The target is a universal stress family protein from Rhodobacterales.

Target sequence: MYKNILVPITFDETRDSKTALEIAHAISEDGAKITALHVVEEIPSYVAQYLPEGQMAHNVQDIEATLAEKIKDEVGVDVVVIEGHAGHTIVDYAAKNGVDCIVVASHRPGFQDYFLGSTAARVVRHAPCSVHVVR

Starting minibinder sequence: SQEEKEAEAREVEKIVKKAVKIIFEGDAEELKSIIPELKSARAKAVQPEFKETYKYLIEQAYEALAAQ

Here is the predicted structure of the unmutated complex.
Amino acid sequence: MYKNILVPITFDETRDSKTALEIAHAISEDGAKITALHVVEEIPSYVAQYLPEGQMAHNVQDIEATLAEKIKDEVGVDVVVIEGHAGHTIVDYAAKNGVDCIVVASHRPGFQDYFLGSTAARVVRHAPCSVHVVR
Amino acid sequence: SQEEKEAEAREVEKIVKKAVKIIFEGDAEELKSIIPELKSARAKAVQPEFKETYKYLIEQAYEALAAQ
């Protein structure tokens, strides 16, 4: 049973995030901390050149509010939004905050087509703790 | 070949311009329609930089849709 669980989440299909949070609850001790972490990556330079003039970086507080609304039915889950490189930020957060398990969703469900996304692969390789990969 | 790389870059430019406009200015219906277009473009893309560009835009489109 784990005491401090980190669940990286994204805004794409909510079913993967919901499943990961359900697993986090199932493997947690009573009173465990569960954190839903969203990493806001930097805008690729190729995209940046096409932004409307004056359009700037994401407002982390607005993103945090949108994410909190999206997972509002998940009781006892803290929401954290951090700018950075996804894989590095997840691993760094886990190390600095005493995370004892990271629950990552797969982007390729299904036995025959299973591949770890680049973020999940980096987390598995570099995590300072247990990693649970959700298929 | 150089010609294939240049053709891909022109295709990416068209799609990125359309997607950025929809992400910042579009309604939910426009956002719902651009997501599968971006996924298809990502699957077809040859150059890794363009696959990553499409991945980023897909995530931004979902974020914008969630904020509707």

Every structure and every effect on binding described here comes from a computational prediction, not from measurement.

In the starting design, the first parent, binder residues F50 and L57 on helix 3 rest against target Y46 and V47, respectively. What happens with F50->I and L57->R together?

Result: Predicted affinity falls sharply, and the parent stays. The variant cannot be placed reliably on the target. Burying a charge beside V47 and removing a ring beside Y46 could both be costly, but this variant does not separate them.

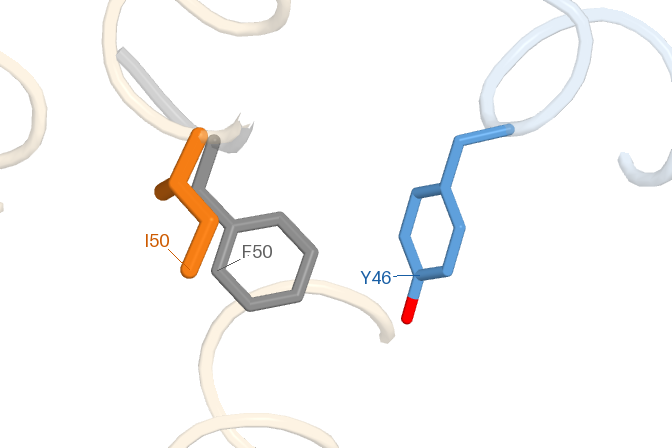
F50->I overlaid on the parent's pose near target Y46, with the old side chain gray, the new one orange and the target blue. Here and below, any dashes link polar atoms that lie close in one sampled model; a bond that most other predictions lack is treated as absent in the text.

Binder V12, on helix 1, also lies against target Y46. How does V12->A fare?

Result: Predicted affinity rises, and this variant becomes the parent. A12 still touches Y46, and binder T53 now meets target V47. The smaller side chain probably lets the helices settle closer to the target.

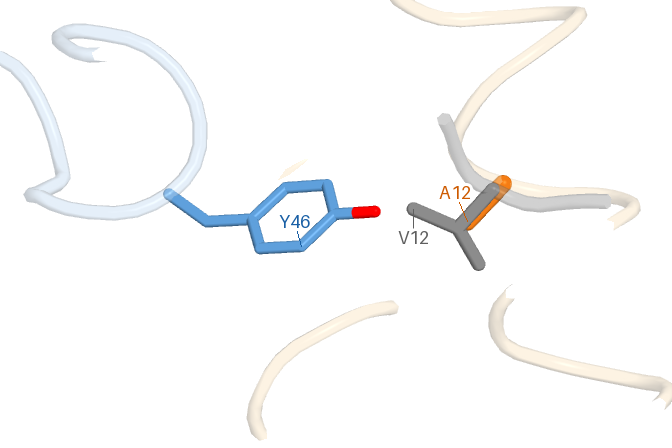
V12->A beside target Y46.

Binder V16, a turn further along helix 1, contacts target Y46 and Y50. What does V16->R do?

Result: The edit is expected to reduce affinity greatly and is dropped. No dependable bound arrangement emerges, likely because a long, charged arginine cannot fit where valine nestles against the tyrosines.

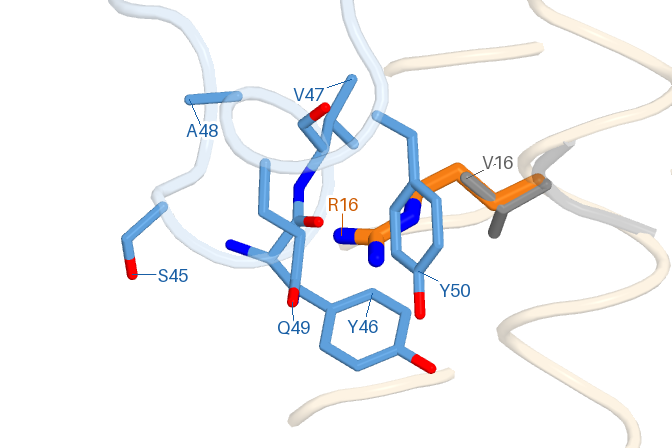
V16->R overlaid on the parent's pose, with target residues S45 through Y50.

On helix 3, binder Y62 lies against target F11 and D12. What follows from Y62->K?

Result: Predicted affinity falls steeply, so Y62 stays. The variant's position on the target is uncertain. Lysine might in principle pair with D12, but that apparently cannot replace a flat ring against F11.

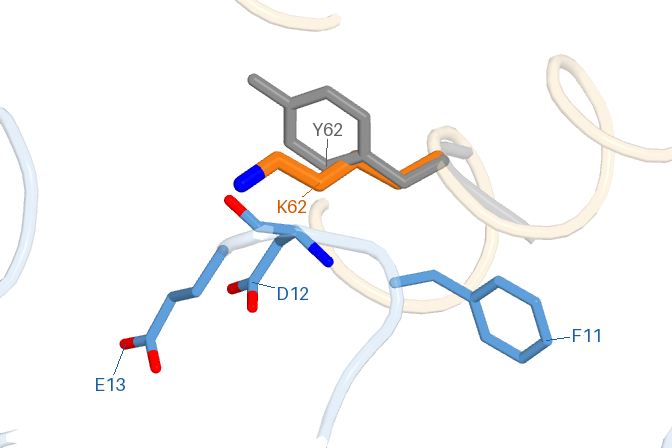
Y62->K overlaid on the parent's pose, near target F11, D12 and E13.

Binder E63, on helix 3, touches target F11 and I63. How does E63->W compare with the parent?

Result: Predicted affinity falls, and the edit is set aside. Tryptophan keeps those partners and adds target H58, D62 and T66, but binder V20 loses target L51. The bulky ring may shift the binder, gaining local contact at the expense of fit elsewhere.

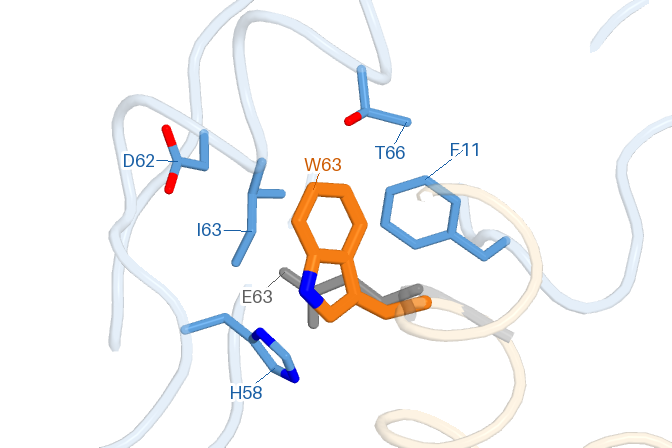
E63->W among target F11, H58, D62, I63 and T66.

Binder E49, on helix 3, leans on target Y46. What is the effect of E49->Q?

Result: Predicted affinity is essentially unchanged, and the parent is retained. Glutamine makes no consistent contact with the target, which suggests that neither the charge here nor its contact with Y46 contributes much.

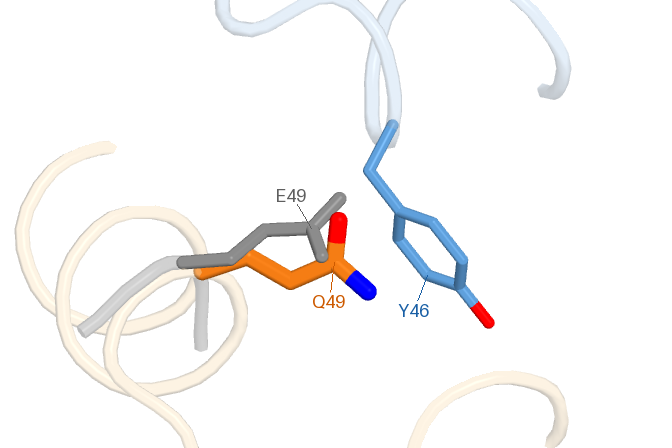
E49->Q near target Y46.

On helix 1, binder E13 touches target Y50, while binder F24 touches target L51 and Q55. What comes of combining E13->I and F24->Y?

Result: The pair is expected to reduce affinity, and neither edit is kept. I13 still meets Y50, while Y24 keeps L51 but loses Q55. Binder A12 and V16 also part from target Y46, and binder T53 from target V47. The binder seems to shift, though either edit could be responsible.

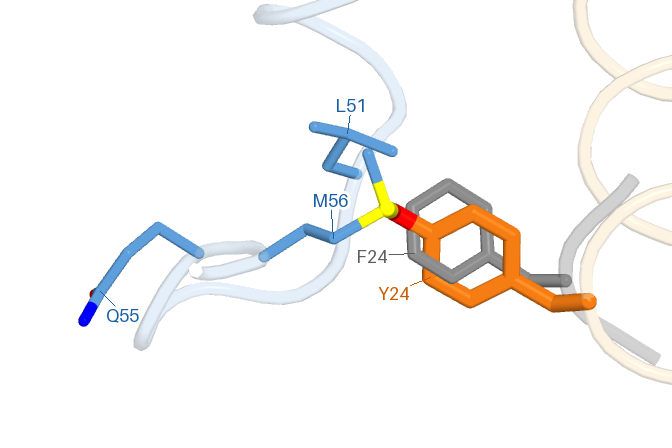
F24->Y with target L51, Q55 and M56.

Binder Y56, on helix 3, sits against target I43, P44 and V47 and hydrogen-bonds to target H58. What does Y56->W change?

Result: Predicted affinity rises, making this the new parent. Tryptophan keeps the nonpolar contacts and trades the H58 bond for one to the backbone of target E41, against which it also rests. Its broader ring probably covers the patch more fully, with the ring NH helping to anchor it.

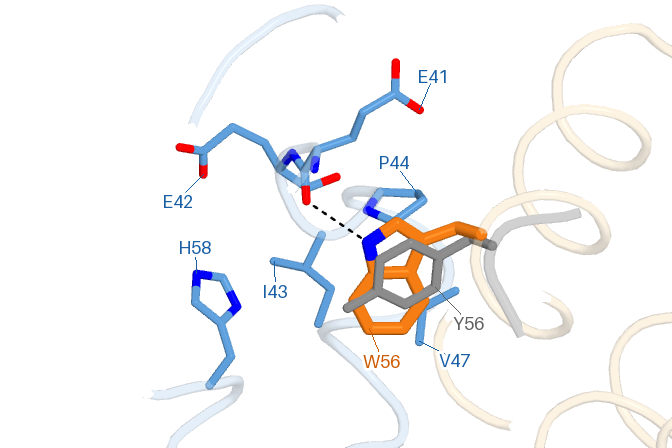
Y56->W with target E41, E42, I43, P44, V47 and H58.

Binder Q60, on helix 3, has no consistent partner on the target. How does Q60->R fare?

Result: The edit is expected to enhance affinity and is carried forward. Arginine only grazes target H38, V40 and E41. Meanwhile, binder W56 gains contact with target E42 and binder E63 hydrogen-bonds to H38, although binder K55 loses its salt bridge to E41. The benefit may come from these adjustments or from positive charge near an acidic stretch.

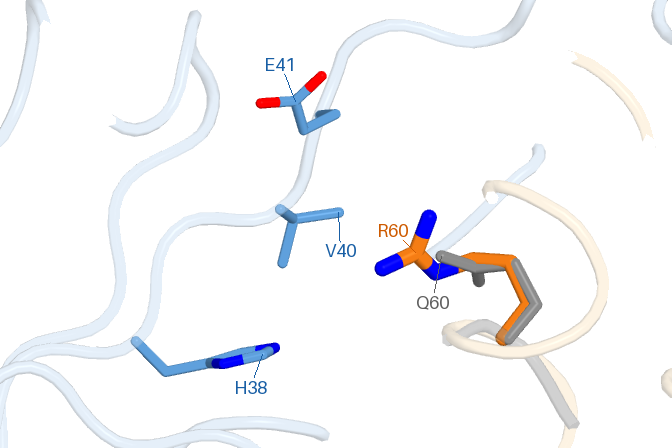
Q60->R near target H38, V40 and E41.

Binder F50 still sets its ring against target Y46. What happens with F50->V alone?

Result: Predicted affinity falls, so F50 remains. Valine hardly reaches Y46, and other binder residues swap partners: V16 moves from target Y46 to V47, and T53 does the reverse. The large ring probably helps hold the binder in register around Y46.

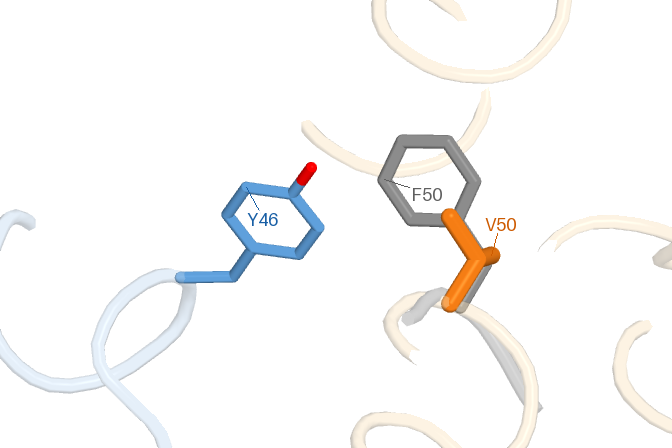
F50->V beside target Y46.

Binder Y62 continues to contact target F11 and D12. What is the outcome of Y62->H?

Result: Predicted affinity holds about level, and the parent keeps its tyrosine. Histidine touches the same target residues. Set beside the lysine variant, this suggests that an aromatic ring matters here more than the tyrosine hydroxyl.

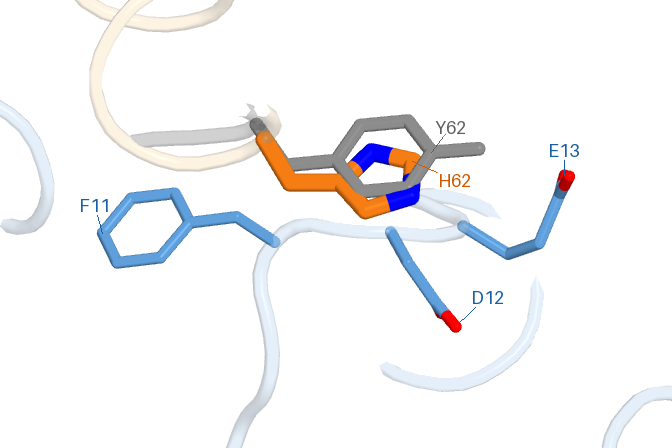
Y62->H with target F11, D12 and E13.

Binder L57, on helix 3, rests on target V47. How does L57->V compare with the parent?

Result: This edit is expected to reduce affinity and is not adopted. Valine only brushes V47. Binder V16 and E49 lose target Y46, although the backbone of binder A9 gains a hydrogen bond to it. Leucine's extra reach seems necessary to fill this nonpolar space.

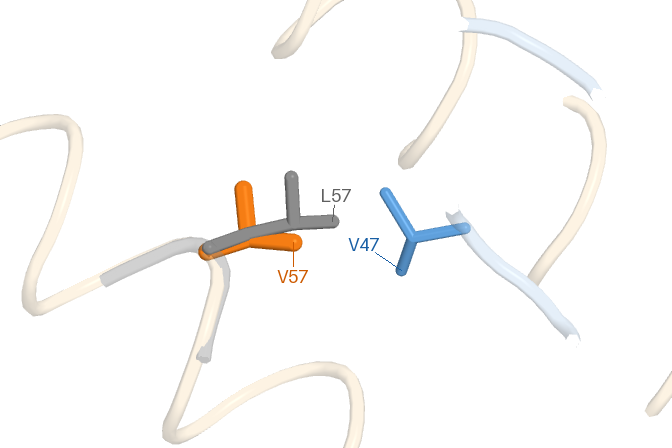
L57->V beside target V47.

Binder V16 lies against target Y46 and Y50 in the current parent. What does V16->I do?

Result: Predicted affinity falls, and valine stays. Isoleucine keeps Y50 but exchanges Y46 for target V47, while binder A12 loses Y46 and binder T53 loses V47. The site appears so snug that even an added methyl group displaces its neighbours.

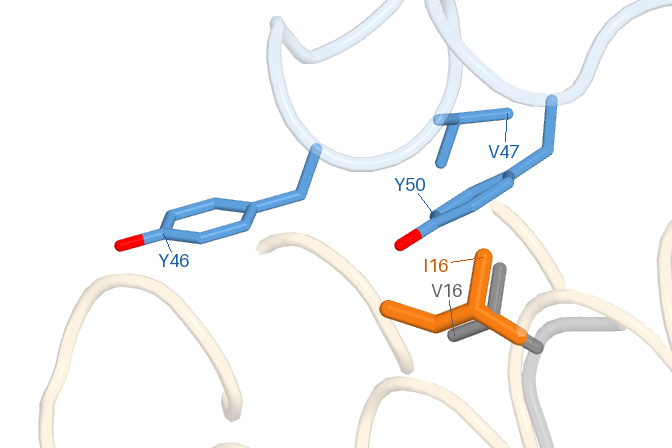
V16->I with target Y46, V47 and Y50.

With binder Y62 resting on target F11 and D12, what follows from Y62->E?

Result: A large fall in predicted affinity leaves the parent in place. Glutamate still touches both residues but brings its negative charge close to that of D12. Elsewhere, binder K55 regains its salt bridge to target E41, and binder E49 loses target Y46. Repulsion probably compounds the loss of the ring.

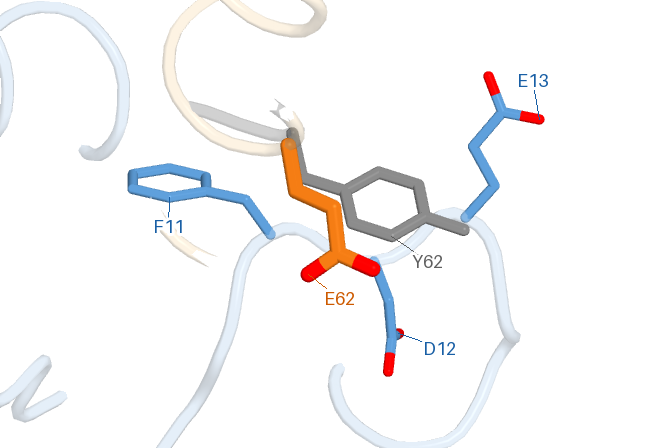
Y62->E near target F11, D12 and E13.

Binder A66, near the end of helix 3, touches target F11. What is the effect of A66->K?

Result: The edit is expected to reduce affinity severely and is discarded. The modelled complex is too uncertain to show new contacts. A plausible reason is that helix 3 passes close to F11, leaving room for a methyl group but not for a long, charged chain.

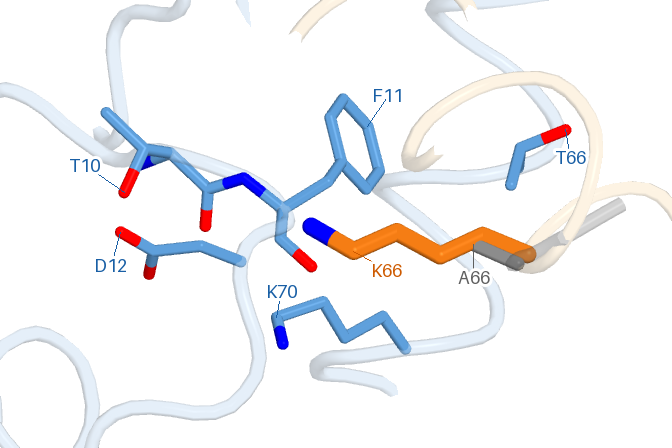
A66->K overlaid on the parent's pose, with target T10, F11, D12, T66 and K70.

Binder V20, on helix 1, now touches target Y50, while binder E63 contacts target F11 and I63 and hydrogen-bonds to target H38. What happens with V20->L and E63->I together?

Result: Predicted affinity rises, and both edits pass into the parent. L20 spans target V47, Y50 and L51. The binder's new I63 gives up the hydrogen bond but stays against target F11 and I63. Binder V16 gains target V47, binder K55 forms a salt bridge with target E41, and binder R60 hydrogen-bonds to the backbone of target A57, while binder W56 no longer rests on target E42. Both edits plausibly improve the nonpolar fit, but neither can be credited alone.

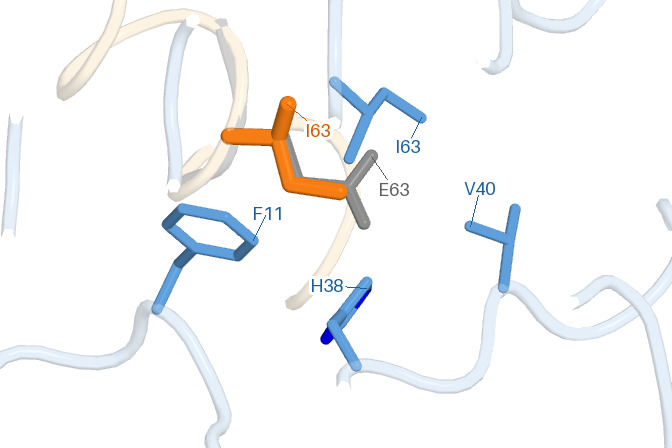
Binder edit E63->I with target F11, H38, V40 and I63.

Binder F24, on helix 1, now lies against target L51, Q55 and A57. How does F24->Q fare?

Result: Predicted affinity falls, so F24 is retained. Glutamine touches target M56 instead. Binder V16 loses target V47, and binder W56 no longer lies against target E41 and A57. The nonpolar phenyl ring likely steadies this end of the interface in a way that a flexible amide cannot.

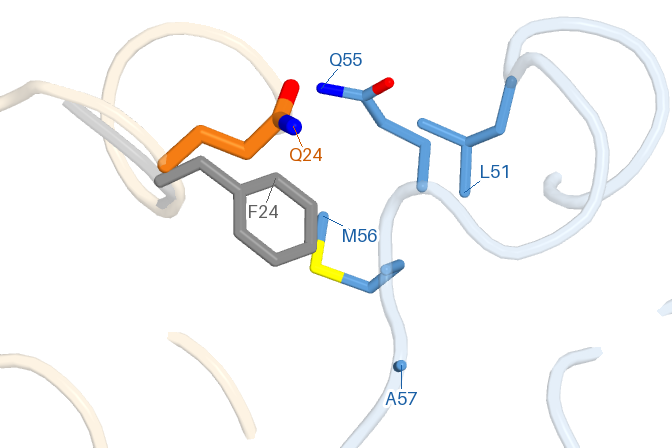
F24->Q with target L51, Q55, M56 and A57.

The best design overall carries V12->A, V20->L, Y56->W, Q60->R and E63->I, and its predicted affinity is far above that of the start.

Final sequence: SQEEKEAEAREAEKIVKKALKIIFEGDAEELKSIIPELKSARAKAVQPEFKETYKWLIERAYIALAAQ

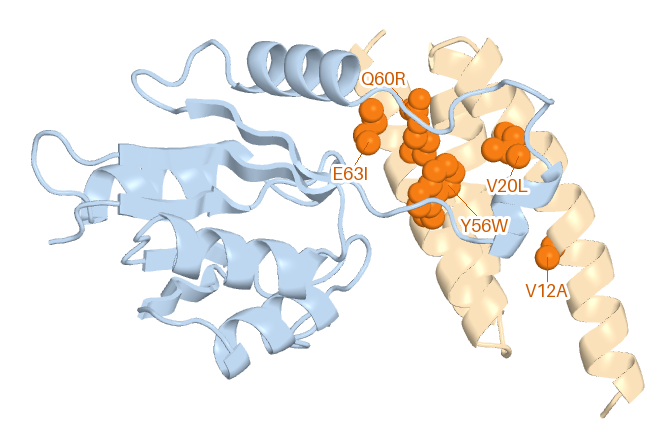
The final complex, with the target pale blue, the binder pale orange and the side chains that differ from the start as orange spheres.

The predictions favor a binder that fits closely around the target's helical patch of Y46, V47, Y50 and L51. Size matters as much as nonpolar character there: the preferred binder residues are a small alanine at 12, valine at 16, leucine at 57 and phenylalanine at 24 and 50. Next to that patch, they favor tryptophan at binder position 56, covering target I43 and P44 and hydrogen-bonding to the nearby backbone, along with arginine at 60.

Around target F11, the predictions favor a ring at binder position 62, either tyrosine or histidine, and a small residue at 66. Isoleucine at 63 and leucine at 20 are supported only as a pair, while position 49 accepts glutamate or glutamine.

The changes to avoid, as modelled, are arginine at binder position 16, lysine at 66 and a charged chain in place of the ring at 62, all of which bring large losses. Extra bulk at 16, tryptophan at 63, a shorter side chain at 50 or 57, and a polar amide at 24 are also expected to reduce affinity.